# A minibinder against a plant dUTPase

The target is deoxyuridine 5'-triphosphate nucleotidohydrolase (dUTPase) from a land plant.

Target sequence: MAQQEVANNSPEIKEPATKVPKLHQNDGVAEIISFFKVKKLSEKAVLPSRGSPLSAGYDLSSATETKVPARGKALIPTDLSIAVPEGTYARIAPRSGLAWKHSIDVGAGVIDADYRGPVGVILFNHSDVDFEVKEGDRIAQLIIEKIITPDVVEVEDVDATVRGSGGFGSTGV

Starting binder sequence: MSEEEIEAEIEAAYEQHSEEWREMKAAFEAKHGLTDGDDPSDEEKREFMALVYRLQRKLERRIAAVRQ

Every structure and binding effect here is a computer prediction, not a measurement.

## Helix 2 and the loop before it

Round 1 makes D39N and Q56W, and the predicted interaction with the target suffers badly. The binder's loop residue D39 forms a salt bridge with the target's K101, which neutral N39 only grazes. On helix 2, Q56 hydrogen-bonds to the target's I92 backbone, whereas W56 leans on A108. Either lost polar contact could matter. The starting design remains the baseline, as it will until a variant beats it.

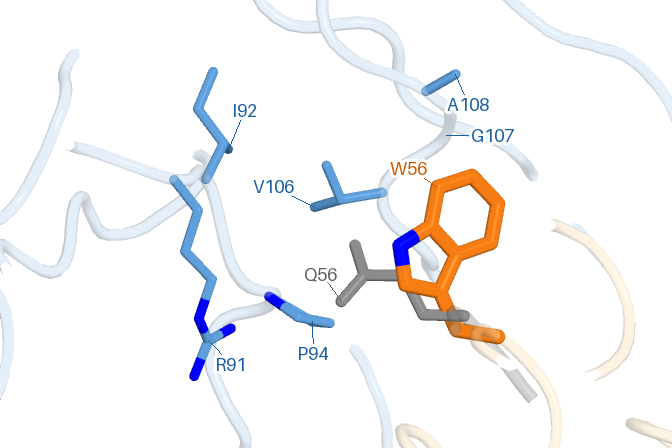
Q56W beside the target's I92, P94 and A108, with the old side chain gray, the new one orange and target residues blue. Each close-up shows one of several predicted models, with close polar atoms joined by dashes; the description keeps to bonds found in a majority of the models.

Round 2, K45P with V52L, underperforms the baseline in predicted binding. L52 reaches the target's P94 better than valine does, but P45 loses lysine's faint touch on S96, and the binder's M49 leaves the target's A99. Proline cannot donate a backbone hydrogen bond, so it may unsettle helix 2.

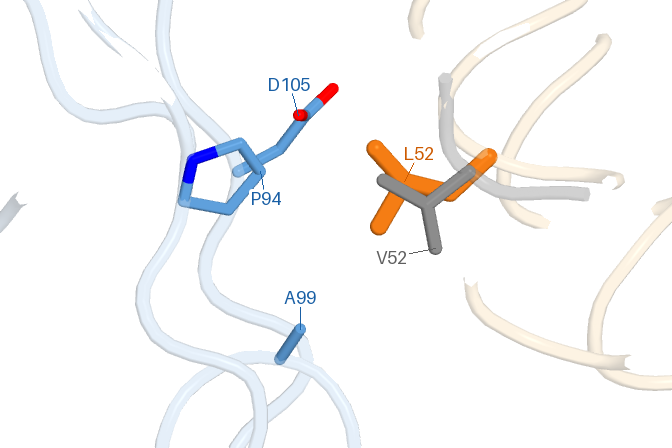
V52L near the target's P94, A99 and D105.

## Around the target's W100

When you put L34F and D38R into the binder's loop in round 3, predicted affinity holds. F34 rests against the target's W100 as leucine does. R38 loses the backbone hydrogen bond that D38 makes to W100, and the binder's E29 also leaves that ring. Meanwhile Q56 gains a hydrogen bond to the target's R91, which may compensate.

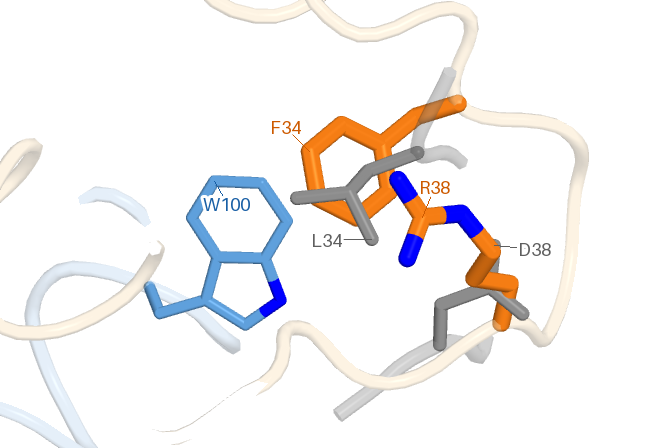
L34F and D38R beside the target's W100.

If you make P40I and F48I, as in round 4, modelled binding stays put. Both isoleucines keep contact with the target's W100, though I48 no longer reaches A99. The binder's M49 also loses A99, and its Y53 loses P94. Aliphatic side chains appear adequate for covering the tryptophan.

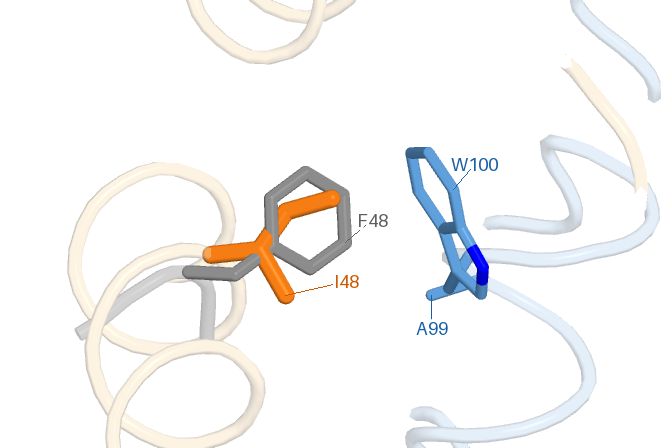
F48I beside the target's A99 and W100.

## Helix 1 and the target's strands

In round 5, with Y14K and D39N, the predicted interaction is essentially unaffected. Y14, on helix 1, lies across the target's K73 and F124, and K14 keeps only F124. N39 again gives up the K101 salt bridge, this time without evident cost. That points to Q56W as the likelier cause of the drop in round 1.

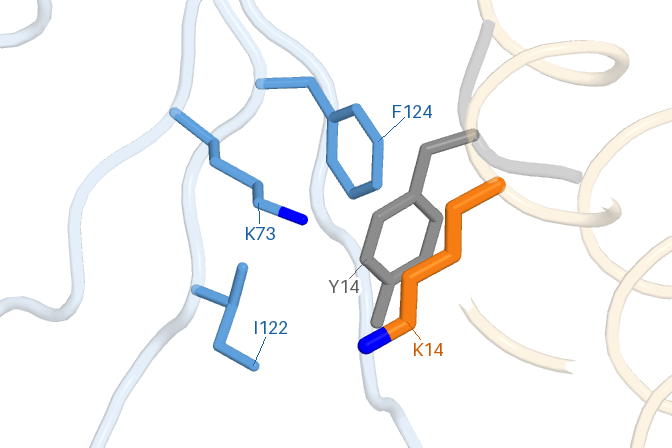
Y14K near the target's K73, I122 and F124.

Round 6 pairs S18Q with M49N and falls short of the baseline in predicted binding. Q18 trades serine's hydrogen bond to the target's H126 for one to the R71 backbone, and touches F124 and H126. M49 spans the target's P94, S96 and A99, but short, polar N49 keeps only S96. Other contacts rearrange, and the K101 salt bridge disappears. Lost nonpolar cover is one plausible cause.

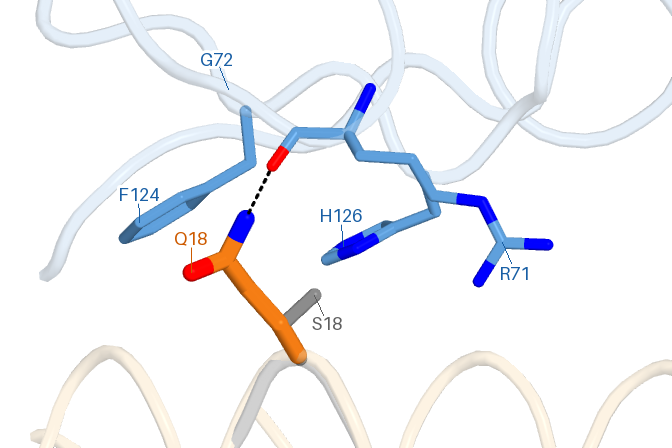
S18Q near the target's R71, F124 and H126, with the old binder laid onto the new pose.

With W21T and F48E in round 7, predicted affinity falls sharply. The variant has no reliable placement, so only the old contacts can guide us. W21 lies against the target's A99, S103, D105 and H126 and hydrogen-bonds to D105, while F48 covers A99 and W100. Threonine is probably too small to replace the indole, and glutamate brings charge to a nonpolar patch. Their effects cannot be separated.

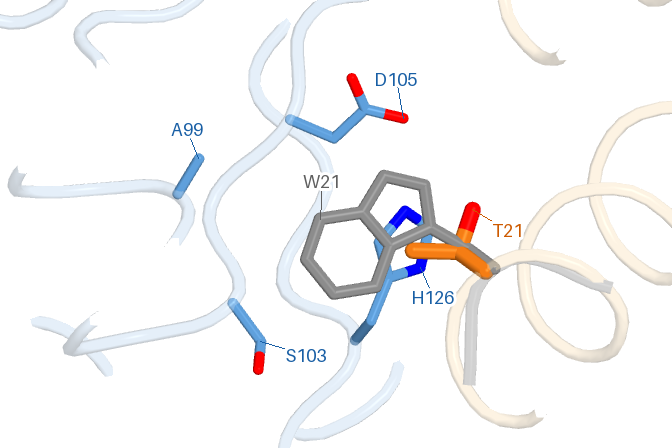
W21T near the target's A99, S103, D105 and H126, with the variant laid onto the earlier design's pose.

Make Y14L and Q56T in round 8, and computed binding stays level. L14 has no lasting contact with the target, and T56 gives up the I92 hydrogen bond and merely brushes D105. Neither original contact seems essential, so tryptophan's trouble at 56 may be its bulk.

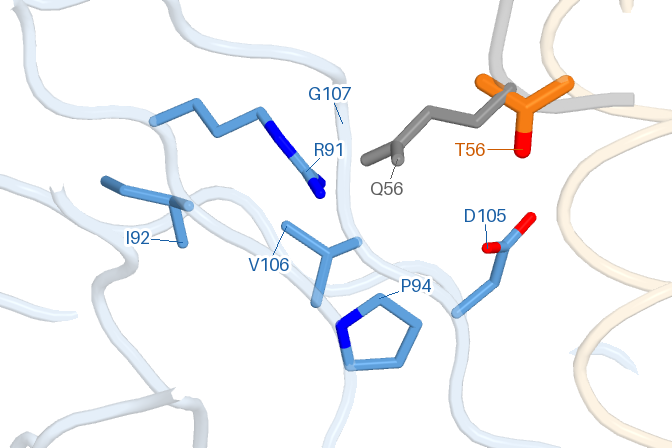
Q56T near the target's I92, D105 and V106.

## The loop and the two flanking helices

Round 9 brings F28M and D39E, and the modelled interaction is little changed. M28, on helix 1, takes over phenylalanine's contact with the target's W100. E39 keeps the negative charge but scarcely meets K101, a reminder that a salt bridge needs geometry as well as charge. Again, this one appears dispensable.

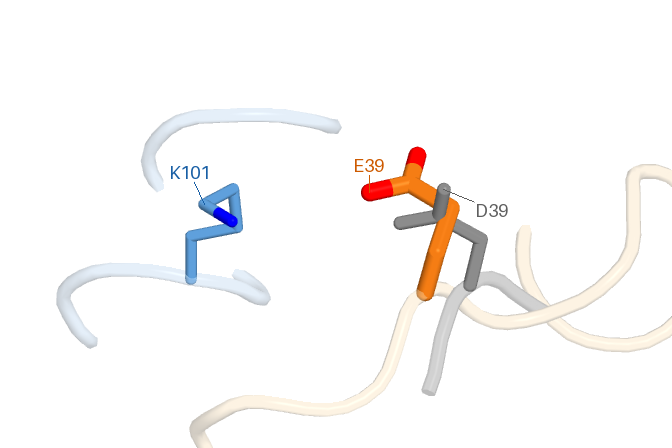
D39E beside the target's K101.

The round 10 variant, F48W with Q56W, trails the baseline by far in predicted binding. No trustworthy pose emerges to show what replaces F48's contacts with the target's A99 and W100, or Q56's bond to I92. Both W56 variants fare very poorly, which suggests crowding, though W48 may contribute here.

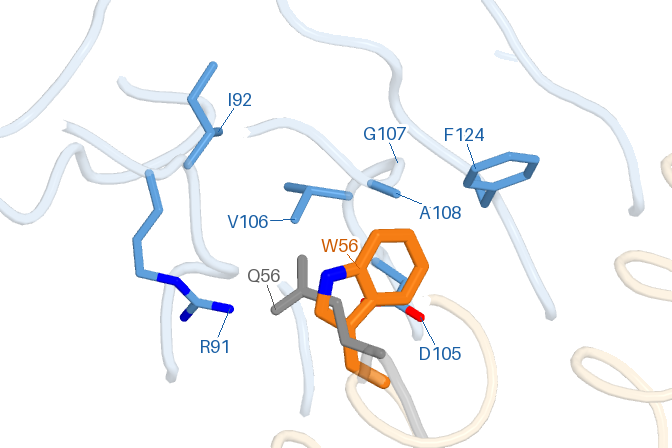
Q56W near the target's R91, I92, D105 and A108.

Put in Y14F and P40R for round 11, and predicted affinity drops. F14 keeps tyrosine's contacts with the target's K73 and F124. R40 still touches W100, but the neighbouring D38 and D39 lose their bonds to W100 and K101, while the binder's E60 gains a salt bridge to R91. Since position 14 tolerates larger changes, arginine is the likelier problem, perhaps disturbing the loop near positively charged K101.

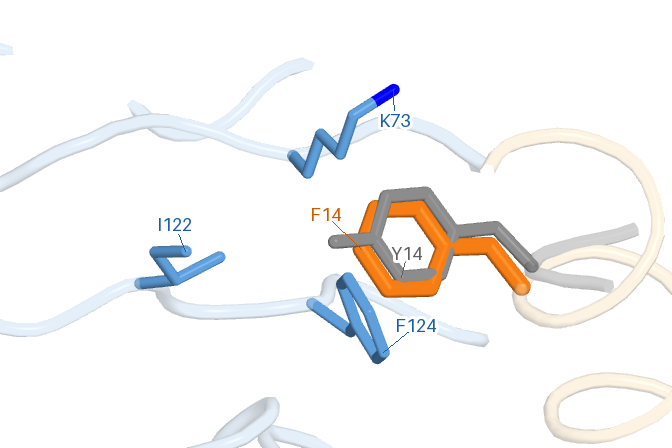
Y14F near the target's K73, I122 and F124.

If you make S18Y and D39L in round 12, predicted binding goes down steeply, and the binder's position becomes uncertain. The edits remove the side chains that bond to the target's H126 and K101. Tyrosine may not fit where serine sits, consistent with round 6, but a hydrophobic residue at 39 could also be responsible.

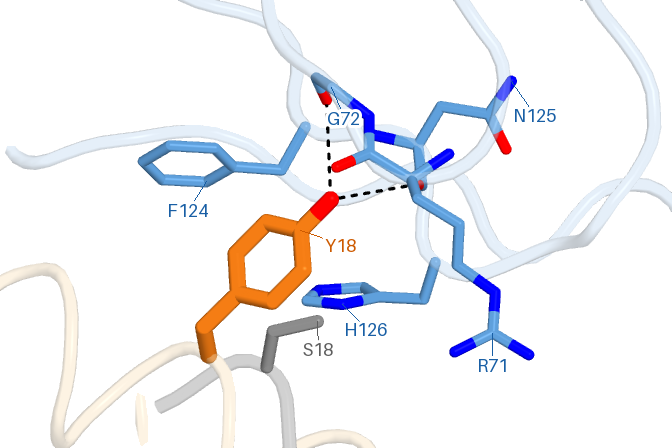
S18Y near the target's R71, F124 and H126.

In round 13, with P40L and Q56N, the predicted interaction benefits. L40 keeps the loop against the target's W100. N56, one methylene shorter than glutamine, hydrogen-bonds to D105 instead of the I92 backbone, and the binder's K45 settles against S96. Leucine's nonpolar surface and asparagine's compact amide could each help, but neither is tested alone. Both edits enter the new baseline.

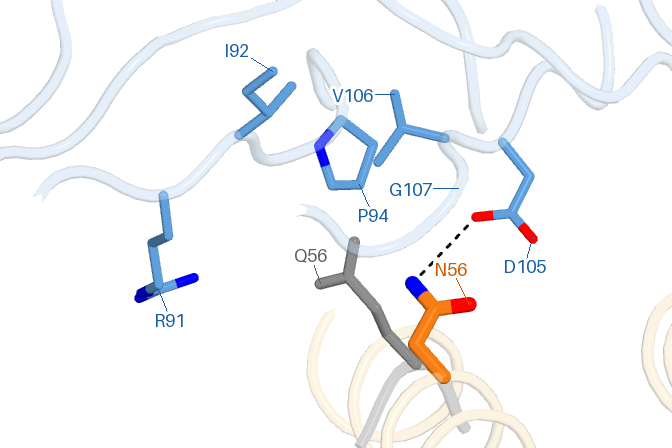
Q56N near the target's I92, D105 and V106.

## The binder's N terminus and helices

Round 14, M1R with A27E, parallels the new baseline in predicted binding. Neither the N-terminal residue nor position 27 on helix 1 makes steady contact with the target before or after, which probably explains why the added charges matter little. The edits are not kept.

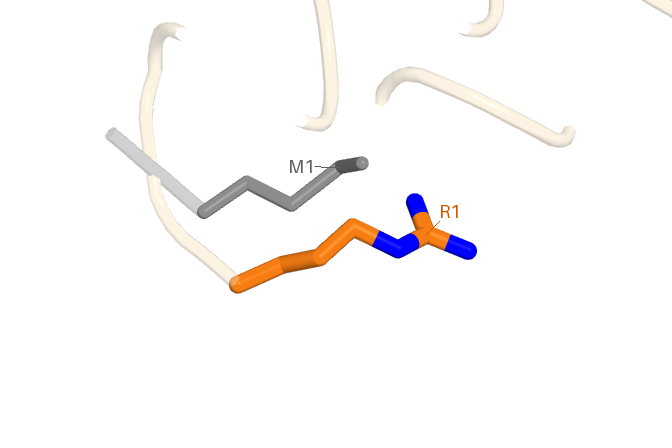
M1R, with no target residue close enough to be drawn.

When you add E29Q and K45M in round 15, predicted affinity rises. Q29 rests on the target's W100 as glutamate does, without the charge. M45 keeps the S96 contact and also reaches W100, where its flexible, nonpolar chain plausibly suits the ring. Farther along helix 2, L59 and I63 meet the target's G107 and A108, although M49 leaves P94. The credit cannot be divided, and both edits join the baseline.

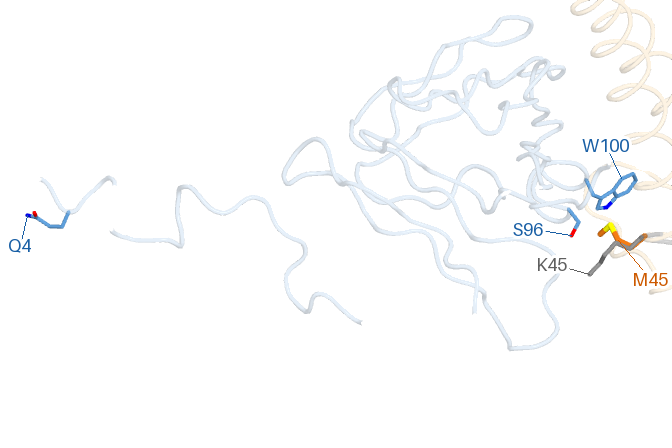
K45M near the target's Q4, S96 and W100.

Make L40A and M49I in round 16, and computed binding goes down. A40 still touches the target's W100 but offers less surface. I49 keeps S96 and loses A99, and the contacts of L59 and I63 vanish, while Y53 regains the target's A93. As with N49, a shorter side chain may not match methionine's reach, though the alanine could share the blame. The baseline stands.

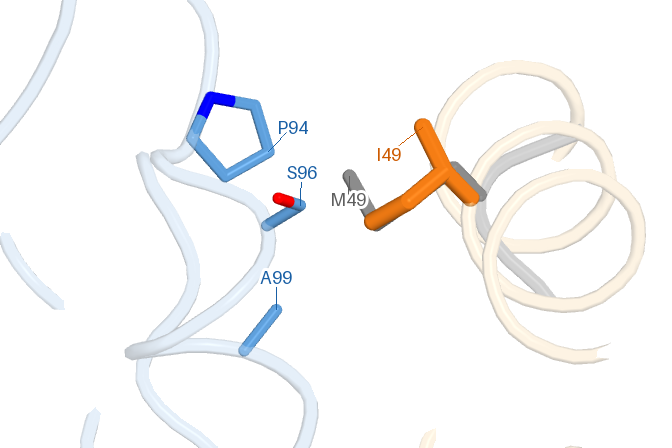
M49I near the target's P94, S96 and A99.

## What this target wants

The best design is the round 15 variant, carrying E29Q, P40L, K45M and Q56N. It has a confidently modelled interface and is predicted to bind far better than the start.

Final binder sequence: MSEEEIEAEIEAAYEQHSEEWREMKAAFQAKHGLTDGDDLSDEEMREFMALVYRLNRKLERRIAAVRQ

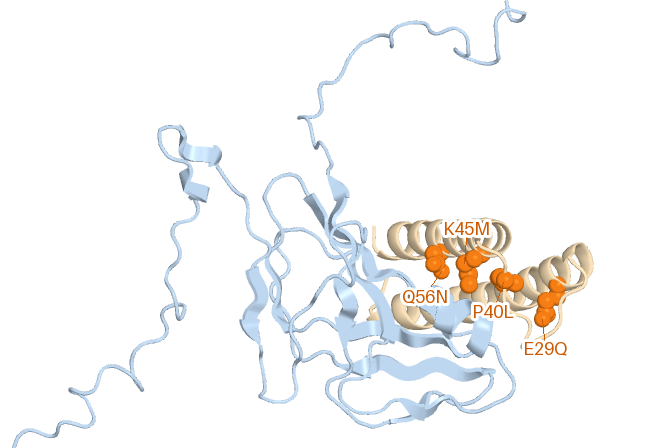
The final complex, with the target pale blue, the binder pale orange and side chains that differ from the start as orange spheres.

The predictions favor a largely nonpolar collar around the target's W100, built from the binder's F28, L34, L40, M45 and F48, with Q29 alongside. Some hydrophobic swaps are tolerated at 28, 34, 40 and 48. Methionine is favored at 49, across the target's S96 and A99.

They also favor keeping the binder's W21 against the target's S103, D105 and H126, with a small polar residue at 56 and serine at 18. The binder's K25 hydrogen-bonds to the target's W100 backbone and S103, and E11 and E60 pair with K73 and R91, but none of these is tested by an edit. Position 14 is permissive, and 39 accepts asparagine or glutamate.

The predictions argue against bulk at 18 or 56, a small residue at 21, arginine or alanine at 40, proline at 45, glutamate or tryptophan at 48, leucine at 39 and shorter side chains at 49. Because every edit comes paired with another, each of these cautions is an inference.